The starting design is a 119-residue nanobody that sits with its third complementarity-determining region (CDR3) lodged among the loops, strands and helices of its target, a nucleotidyl transferase domain-containing protein from Bacteroidota. All structures here are modelled, and every effect on binding rests on a computed score rather than an experiment. Residues are numbered sequentially along each chain, not by an antibody scheme.

Target sequence: MILAAGRGLRMMPLTTNTSKAMIQFNNAMLIGNSLKQLKKLDFESISITVGYKGAELAEYAIKEGVHNVFNTNEKGNSWWLYNTLLQQLDEPLLVLTCDNIVEIDLEWISEQYAKLNSPTCMLIPVKPIKGIEGDFIQTENNQITTLSRTEETPIYGSGIQVLNPKKINDSTEKAENFYDVWQQLMKQNLLFASEAYTKTWFSINTEQQLHTAEKLYT

Starting design: QVQLQESGGGLVQPGGSLRLSCAASGFTFSSYDMYWVRQAPEKGLEWVSTIKKDSITTYYKDSVKGRFTVSRDNAKNTLYLQMNSLKPEDAAQYYCAREFTPTYDDYYRGQGTQVTVSS

The predicted pose of the binder on its target:
Amino acid sequence: MILAAGRGLRMMPLTTNTSKAMIQFNNAMLIGNSLKQLKKLDFESISITVGYKGAELAEYAIKEGVHNVFNTNEKGNSWWLYNTLLQQLDEPLLVLTCDNIVEIDLEWISEQYAKLNSPTCMLIPVKPIKGIEGDFIQTENNQITTLSRTEETPIYGSGIQVLNPKKINDSTEKAENFYDVWQQLMKQNLLFASEAYTKTWFSINTEQQLHTAEKLYT
Amino acid sequence: QVQLQESGGGLVQPGGSLRLSCAASGFTFSSYDMYWVRQAPEKGLEWVSTIKKDSITTYYKDSVKGRFTVSRDNAKNTLYLQMNSLKPEDAAQYYCAREFTPTYDDYYRGQGTQVTVSS
């Protein structure tokens, strides 16, 4: 699942008339790098959420080989977990965001997930990057105990997670955003973190970050 | 818990003015950029204005630029939207917004306040 329904408020006015996922990055769409990588991997299906300008993004995504498009316009980023056919899926699901420049290492991700005994939800943290904000993570035996914007730790959230939708539905009340889903899972000791991801990761949420990424990742 | 409460909506004539307020609680208001968005019947959510946490840097949708002014008072945890020269197309439910997390592009919003422009 690629989360691409976000309005891109942090990039305004650049996103006034276009979805964030379709913003130009190195002569391609921002989402295009992740889609190219996912197409080379052996996934049974690739799904995307769409929102503002969702028809245009859906057309592009289908042409690029995406199997499913979920319209989550005006819904929260976790709404699809509770309100689509995915709520019954009893399989691990890799969740990404269109905001990231990332080198996807599916073998490493799968190994981490198996090592933690296939938890209900595993966040994949990264080392903080100067100028990029995140939710700092504290753990005890890989169980996440604290998510904090202000209490700095060596790792924070990347927007990459592996989760089981059926297990989430069985253990949580419906929530429109992942922060509330994660809070419910933390209370039950069902939220885990992998080791810090060491492959390329960068987050593009502002116009300044877009320009920085274009200089760093040609 | 994050709470956003919009107020100051109402019925005005074309060319009239309104001042919207948004009372924020449950977070460090001064640490967040804030947004105004609106929704008219039969339309999607529309971005109206941004004010950065510096209280100086502002952005506006082209159709409201020069008519609307966003401001904030970090000491009072309050966001404002001054709306002048109101047009029928400005009629909508107005929401203030803050992002959920830096990790995902999503937002908190309040219940909203209705702006109606009489024909």
């Amino acid at each position: 699942m690629i989360l691409a329904a976000g309005r891109g408020l942090r990039m305004m006015p650049l996103t006034t008339n276009t979805s964030k996922a379709m913003i130009q990055f190195n002569n391609a769409m921002l989402i295009g790098n992740s889609l190219k990588q996912l197409k080379k991997l052996d996934f049974e299906s690739i799904s995307i959420t769409v929102g503002y300008k969702g028809a245009e993004l859906a057309e592009y995504a289908i042409k690029e080989g995406v199997h499913n498009v979920f319209n989550t316009n005006e819904k929260g980023n976790s709404w699809w977990l509770y309100n689509t056919l995915l709520q019954q899926l009893d399989e691990p699901l890799l969740v990404l965001t269109c905001d990231n420049i990332v080198e996807i290492d599916l073998e490493w991700i799968s190994e981490q997930y198996a090592k933690l005994n296939s938890p209900t939800c595993m966040l994949i943290p990264v080392k903080p990057i100067k100028g990029i904000e995140g939710d700092f993570i504290q753990t005890e035996n890989n169980q996440i105990t604290t998510l904090s914007r202000t209490e700095e730790t060596p790792i924070y959230g990347s927007g990459i997670q592996v989760l089981n939708p059926k297990k989430i539905n069985d253990s949580t009340e419906k929530a429109e955003n992942f922060y509330d889903v994660w809070q419910q899972l933390m209370k039950q000791n069902l939220l885990f973190a992998s080791e810090a991801y060491t492959k390329t990761w960068f987050s593009i949420n502002t116009e300044q970050q877009l320009h920085t990424a274009e200089k760093l990742y040609t | 818990q994050v709470q956003l409460q919009e107020s100051g909506g109402g019925l005005v004539q074309p060319g009239g003015s309104l001042r919207l307020s948004c009372a924020a609680s449950g977070f460090t208001f001064s640490s967040y950029d804030m947004y105004w968005v609106r929704q008219a019947p039969e339309k999607g959510l529309e971005w109206v204005s941004t004010i950065k946490k510096d209280s100086i840097t502002t952005y506006y949708k082209d159709s409201v630029k020069g008519r609307f002014t966003v401001s904030r008072d970090n000491a009072k945890n309050t966001l404002y939207l001054q709306m002048n020269s109101l047009k029928p197309e400005d009629a909508a439910q107005y929401y203030c917004a803050r992002e959920f997390t830096p990790t995902y592009d999503d937002y908190y919003r309040g219940q909203g306040t209705q702006v109606t422009v009489s024909s």

Within CDR3, Tyr104 lies among the target's Leu3, Asn77, Thr97, Gly159, Phe178 and Trp182, while Asp105 and Asp106 hydrogen bond to the backbone of target loops. The binder's Tyr35, Val37, Trp47 and Tyr107 gather around target Leu9, and its Lys53 and Glu99 form salt bridges with target Glu133 and Arg10, respectively. Each variant below alters the binder and is compared with the parent sequence, the best design up to that point.

## Variant 1: Arg35 and Pro106

Arginine in place of Tyr35, with proline in place of Asp106, scores as a predicted loss. In the parent, Tyr35 rests on target Leu9 and Asp106 hydrogen bonds to the backbone of target Asn77. Arginine would bring charge to a hydrophobic contact, and proline would remove a polar side chain and constrain the loop. The variant cannot be placed reliably on the target, and either substitution could be responsible.

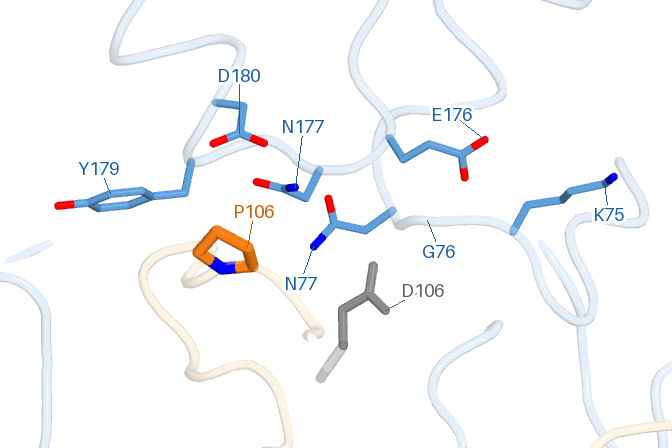
Proline (orange) in place of Asp106 (gray), laid onto the parent's pose, with target residues including Gly76 and Asn77 in blue. The close-ups each come from a single predicted structure, whose polar contacts are dashed; the description keeps to bonds found in a majority of the models.

## Variant 2: Tyr105

With tyrosine in place of Asp105, predicted engagement of the target wanes. Aspartate sits against target Gly6 and hydrogen bonds to the backbone of Arg7 and Gly8. No dependable pose emerges for the variant, but a bulky neutral ring is probably a poor substitute for a small carboxylate held by backbone amides.

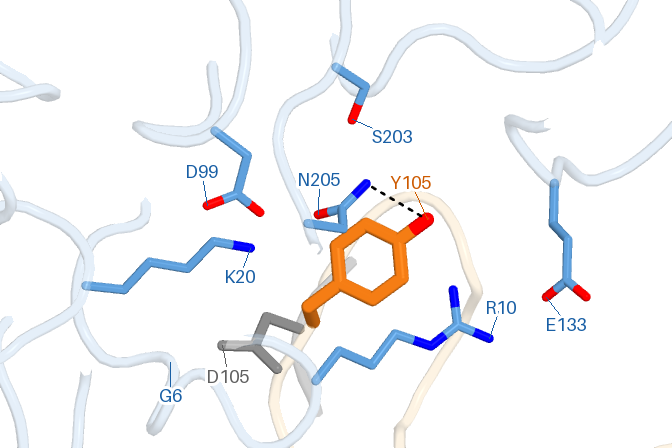
Tyrosine in place of Asp105, with target Gly6, Arg10 and Lys20.

## Variant 3: Asn105

The computed interface with asparagine in place of Asp105 is likely worse than that of the parent sequence. Asparagine nearly reproduces the shape of aspartate, yet the binding mode becomes uncertain. This suggests that the target's Gly6 to Gly8 loop favors the negative charge, or the paired acceptor oxygens, as well as a small size.

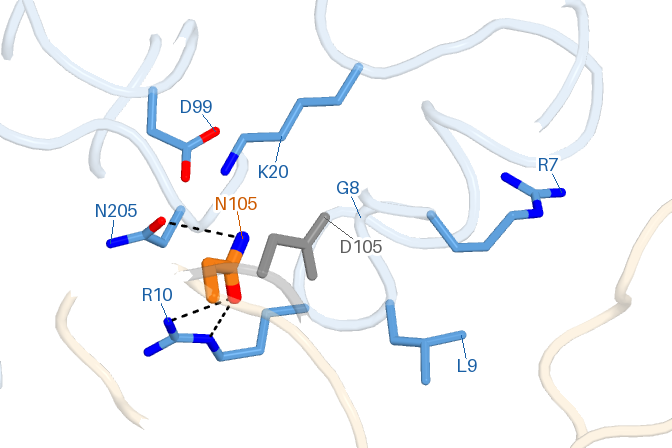
Asparagine in place of Asp105, with target Arg7, Gly8 and Lys20.

## Variant 4: Thr104

The binder with threonine in place of Tyr104 is predicted to underperform the parent sequence. Tyrosine fills a largely hydrophobic pocket and hydrogen bonds to target Gln161 and the Gly159 backbone. Threonine is presumably too short to do the same, although the model offers no trustworthy placement to confirm this.

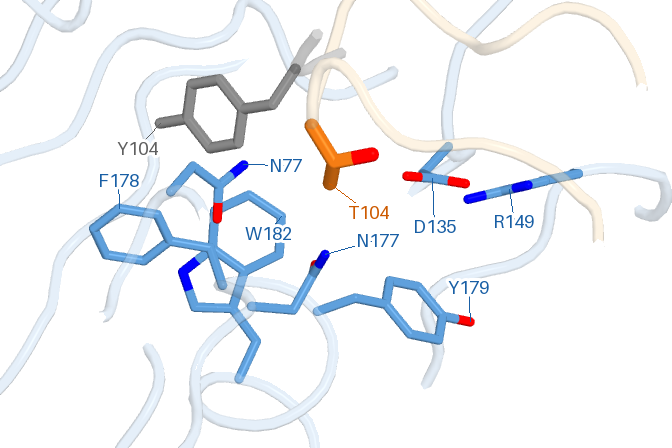
Threonine in place of Tyr104, with target Asn77, Phe178 and Trp182.

## Variant 5: Val103

The predicted effect of valine in place of Thr103 is neutral, and the parent sequence is retained. These similarly shaped residues both lie against target Ser158 and Gly159, so the threonine hydroxyl appears dispensable. Nearby, binder Thr101 trades its contact with target Tyr179 for a hydrogen bond to Asp135.

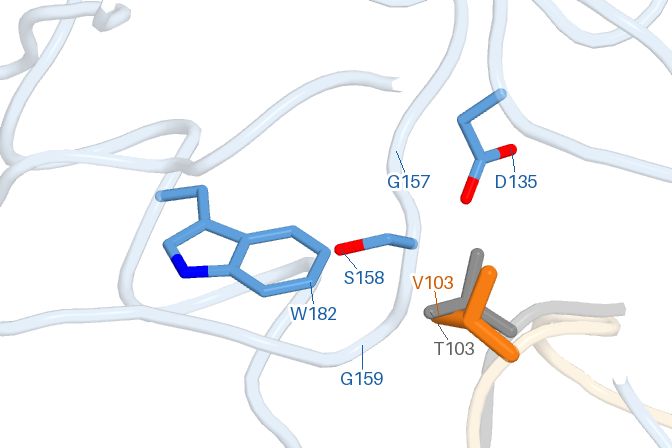
Valine in place of Thr103, with target Ser158 and Gly159.

## Variant 6: Ile35 and Glu106

In terms of predicted binding, isoleucine in place of Tyr35 with glutamate in place of Asp106 is a step backward. Hydrophobicity and charge are respectively conserved, but the complex has no well-defined arrangement. Isoleucine may cover target Leu9 less well than a ring, or the longer glutamate may overshoot the target's Asn77 backbone.

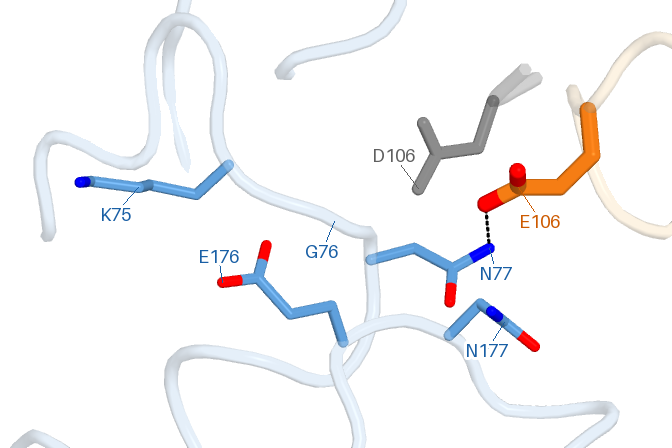
Glutamate in place of Asp106, with target Gly76 and Asn77.

## Variant 7: Gln104 and Gln105

Glutamine in place of both Tyr104 and Asp105 registers as a computed loss. The pair removes the ring that meets target Phe178 and Trp182 along with the carboxylate that meets the Arg7 and Gly8 backbone. The new contacts cannot be assigned, but the result agrees with the single substitutions at both positions.

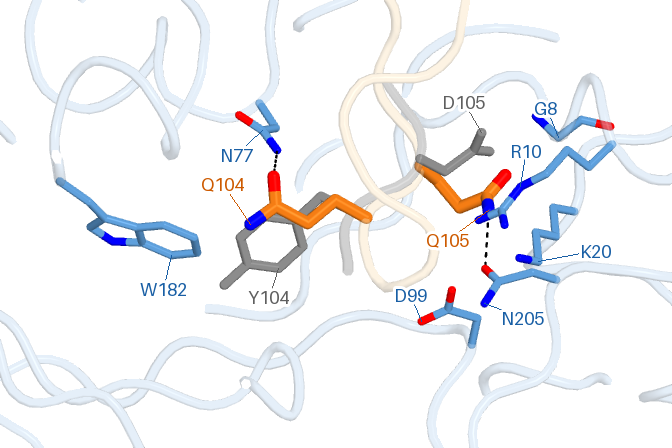
Glutamine in place of Tyr104 and Asp105, with target Gly8, Arg10, Asn77 and Trp182.

## Variant 8: Ala99 and Gln104

With alanine in place of Glu99 and glutamine in place of Tyr104, modelled engagement weakens. Alanine cannot keep the salt bridge to target Arg10, and glutamine lacks the broad surface that tyrosine presents to the pocket. The variant has no reliable pose, and the cost of losing the salt bridge cannot be separated from that of losing the ring.

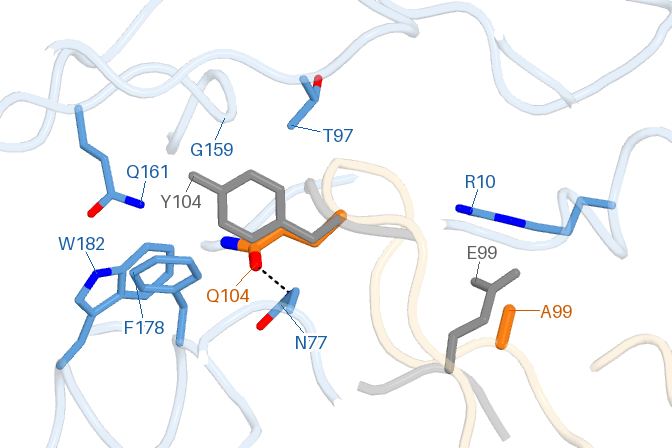
Alanine in place of Glu99 and glutamine in place of Tyr104, with target Arg10, Gln161 and Phe178.

## Variant 9: Arg59 and Asp104

Arginine in place of Tyr59 with aspartate in place of Tyr104 gives a computed interface likely worse than the parent's. Tyr59, in CDR2, has no consistent target contact, whereas aspartate at 104 would put a charge near target Leu3, Phe178 and Trp182. The latter is the more plausible cause, though neither substitution is tested alone and the bound geometry is unresolved.

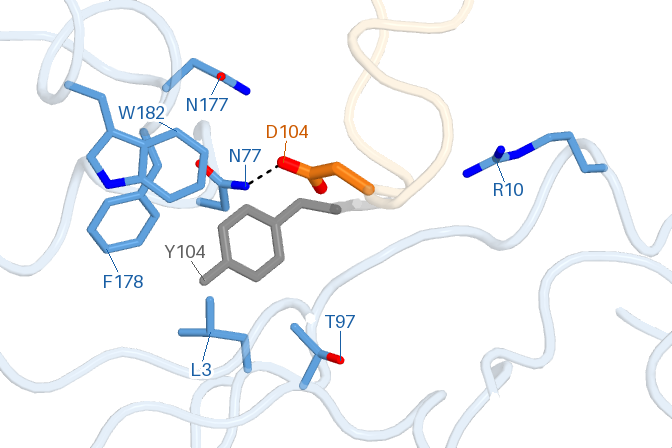
Aspartate in place of Tyr104, with target Leu3, Phe178 and Trp182.

## Variant 10: Val102

The binder with valine in place of Pro102 is predicted to match the parent sequence, which stays unchanged. Valine keeps the backbone hydrogen bond to target Arg10 and the contacts with Glu133, Gly134 and Arg149. The proline ring therefore seems unnecessary for holding this part of the loop.

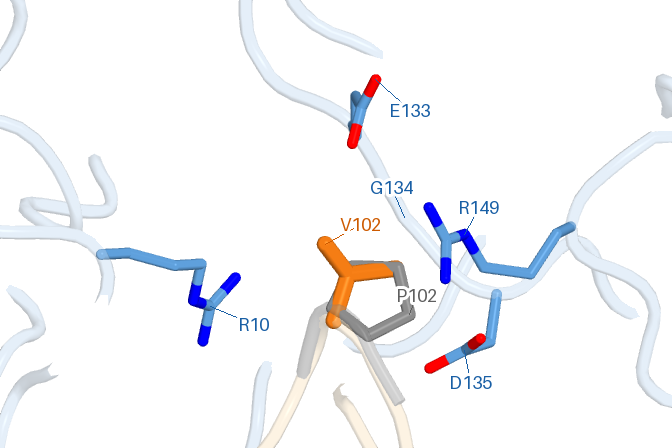
Valine in place of Pro102, with target Arg10, Glu133, Gly134 and Arg149.

## Variant 11: Gln103

The predicted effect of glutamine in place of Thr103 is an improvement, and this variant becomes the parent sequence. Glutamine still touches target Ser158, and it now reaches Trp201 and hydrogen bonds to Ser203 and the Glu133 backbone. Since valine is neutral here, the benefit probably comes from greater length combined with a polar tip.

The surroundings also adjust. The backbone of binder Phe100 gains a hydrogen bond to target Arg149, which loses contact with binder Tyr32 and lies near the like-charged binder Arg98. The salt bridges made by binder Lys53 and Glu99 both lapse.

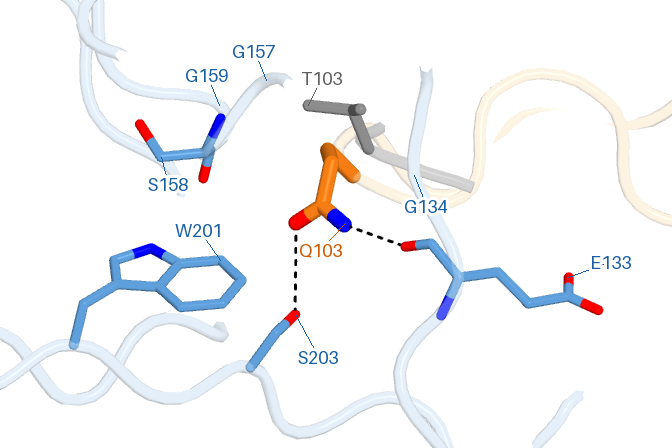
Glutamine in place of Thr103, with target Glu133, Ser158, Trp201 and Ser203.

## Variant 12: Leu102

For modelled binding, leucine in place of Pro102 is a step back from the parent sequence. Leucine keeps the contacts of proline, touches target Gly134 and adds a backbone hydrogen bond to Asp135, while binder Tyr32 and Lys53 recover their partners. However, binder Gln103 loses its hydrogen bond to target Glu133, as does binder Phe100 to target Arg149. The disturbance to these neighbours may outweigh the local gain.

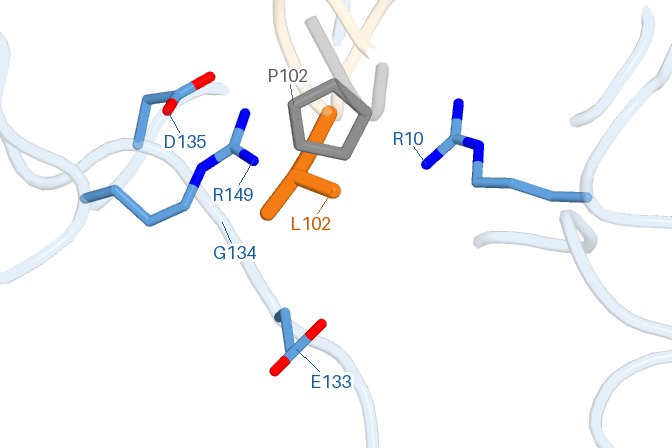
Leucine in place of Pro102, with target Glu133, Gly134, Asp135 and Arg149.

## Variant 13: Met104

For methionine in place of Tyr104, the computed verdict is a loss. Methionine still meets target Thr97, Gly159, Phe178 and Trp182, but gives up Leu3, Asn77 and both hydrogen bonds. Binder Asp105 also exchanges its bond to the target's Arg7 backbone for a salt bridge with Lys20. Hydrophobic bulk alone appears insufficient for this pocket.

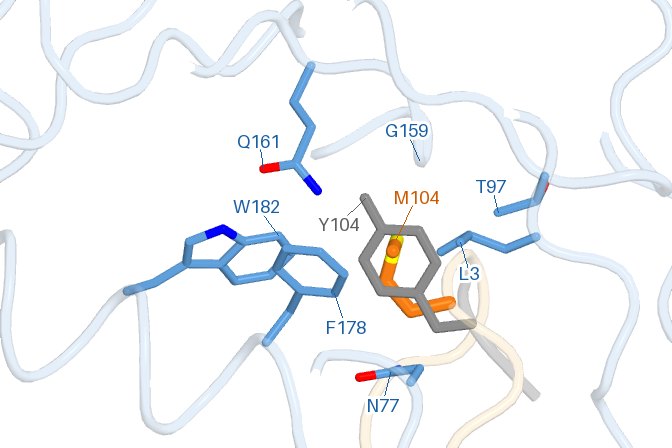
Methionine in place of Tyr104, with target Thr97, Gln161, Phe178 and Trp182.

## Variant 14: Ile31 and Ile100

With isoleucine in place of both Ser31 and Phe100, predicted engagement intensifies, and both substitutions pass into the parent sequence. Ser31 has no stable contact, whereas Ile31 grazes target Arg149 and Thr150. Ile100, like phenylalanine, lies on target Asn177 and Tyr179 and bonds through its backbone to Arg149.

The clearer changes are indirect. Binder Tyr32 returns to target Arg149, binder Arg98 no longer sits close to that positive charge, and the salt bridges of binder Lys53 and Glu99 re-form. The loops may be better seated, but neither isoleucine can be credited alone.

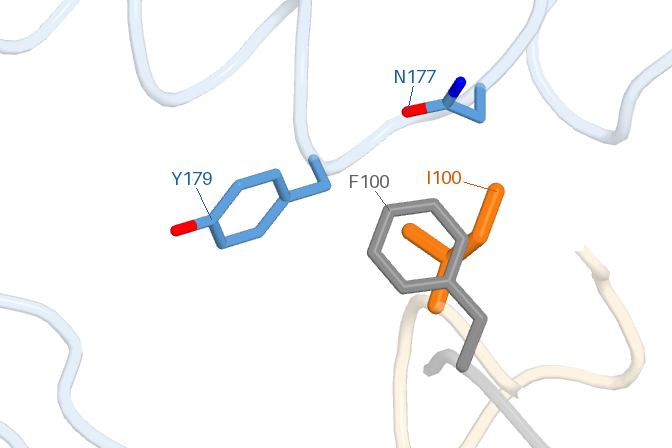
Isoleucine in place of Phe100, with target Asn177 and Tyr179.

## Variant 15: Asn103 and Gln105

With asparagine in place of Gln103 and glutamine in place of Asp105, the computed interface is likely far worse than the parent's. Asn103 keeps the hydrogen bonds to target Glu133 and Ser203 and adds others to Gly157 and Asn205. Gln105 bonds to target Asp99 instead of the Arg7 and Gly8 backbone, and binder Ile100 and Pro102 lose their backbone hydrogen bonds. The earlier single substitutions point to the loss of Asp105, although Asn103 may contribute. New hydrogen bonds evidently need not compensate for old ones.

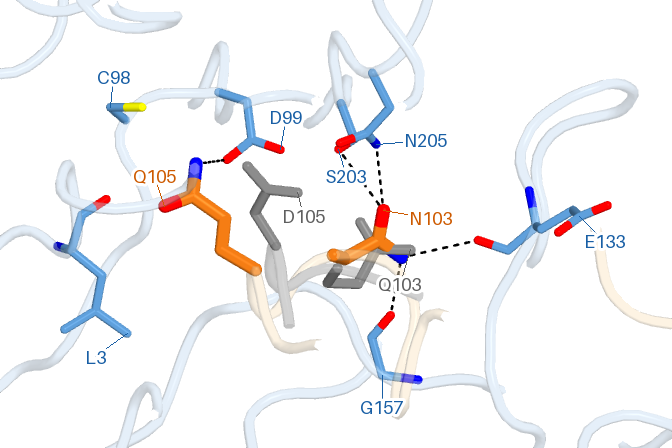
Asparagine in place of Gln103 and glutamine in place of Asp105, with target Asp99, Glu133, Ser203 and Asn205.

## Variant 16: Gln31 and Asn104

The binder with glutamine in place of Ile31 and asparagine in place of Tyr104 is expected to bind less well than the parent sequence. Gln31 settles against target Thr150, but Asn104 only skims the pocket and makes none of the hydrogen bonds of tyrosine. Binder Asp106 also loses a hydrogen bond to target Asn77. An underfilled pocket is the likeliest explanation, though the two substitutions are not separated.

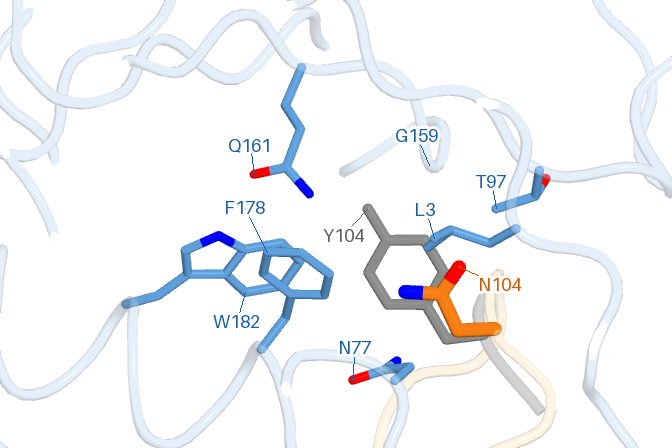
Asparagine in place of Tyr104, with target Leu3, Asn77, Thr97 and Phe178.

## Variant 17: Leu102

Judged against a parent sequence that now carries Ile31 and Ile100, leucine in place of Pro102 is a predicted improvement and is carried forward. Leucine again adds a backbone hydrogen bond to target Asp135 while keeping that to Arg10. Binder Gln103 gains contact with target Gly157 and Trp182, and binder Thr101 with target Tyr179. Binder Glu99 loses its salt bridge to target Arg10 but escapes the like charge of Glu133, and binder Ile100 loses its backbone bond to target Arg149.

The same substitution is unfavorable in variant 12, so its value depends on one or both isoleucines. They may let the loop accommodate leucine while Gln103 packs more closely.

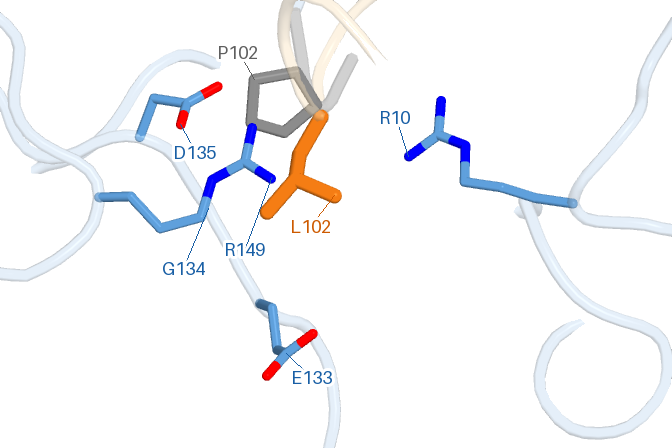
Leucine in place of Pro102, with target Arg10, Glu133, Asp135 and Arg149.

## Variant 18: Gln35

In terms of predicted binding, glutamine in place of Tyr35 is a large step backward. Glutamine still touches target Leu9 but no longer Arg10, and binder Gln103 shifts from target Trp182 to Ser158. The ring may both cover Leu9 and support CDR3, but these modest contact changes do not explain the size of the loss.

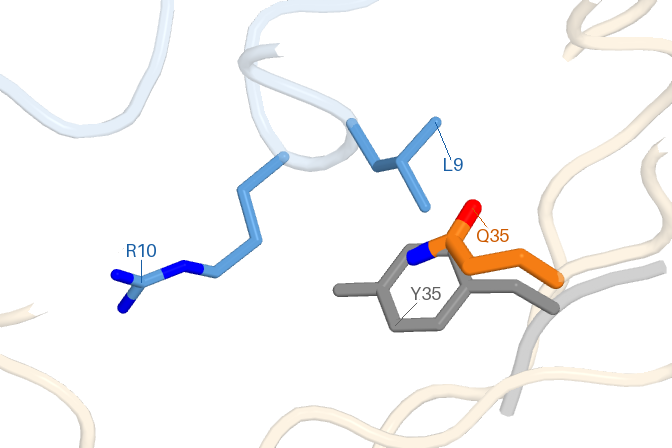
Glutamine in place of Tyr35, with target Leu9 and Arg10.

## The resulting design and the target's preferences

The best design is variant 17, which is predicted to bind far better than the starting design, although its modelled interface is only moderately confident. It has isoleucine in place of Ser31 and Phe100, leucine in place of Pro102 and glutamine in place of Thr103.

Final design: QVQLQESGGGLVQPGGSLRLSCAASGFTFSIYDMYWVRQAPEKGLEWVSTIKKDSITTYYKDSVKGRFTVSRDNAKNTLYLQMNSLKPEDAAQYYCAREITLQYDDYYRGQGTQVTVSS

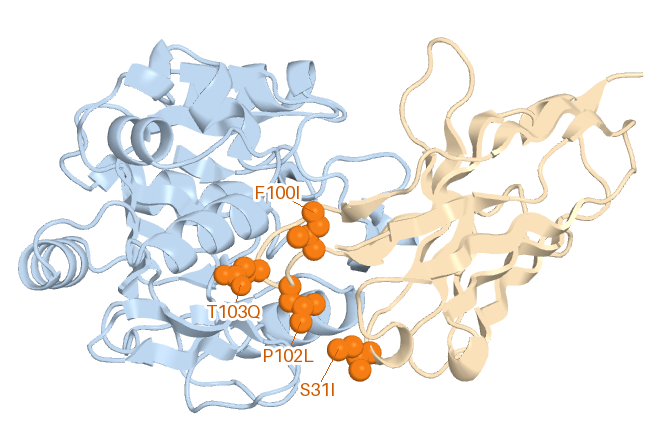
The final complex, with the target in pale blue, the binder in pale orange, and binder Ile31, Ile100, Leu102 and Gln103 as orange spheres.

The predictions favor an interface carried by Tyr104, Asp105 and Tyr35. Position 104 calls for an aromatic ring with a polar tip, filling the pocket at target Phe178 and Trp182 while bonding to Gly159 and Gln161. Position 105 calls for a short carboxylate against the target's Arg7 and Gly8 backbone, and position 35 for a tyrosine over target Leu9 and Arg10. Asp106 is also worth retaining, although it is changed only alongside Tyr35.

The predicted gains lie around these anchors. Position 103 favors the reach of glutamine, positions 31 and 100 favor isoleucine as a pair, and position 102 favors leucine once that pair is present. The predictions argue against smaller or non-aromatic residues at 104, neutral or bulkier residues at 105 and removal of the ring at 35. They also caution against judging a substitution by its added contacts alone, or in only one sequence background.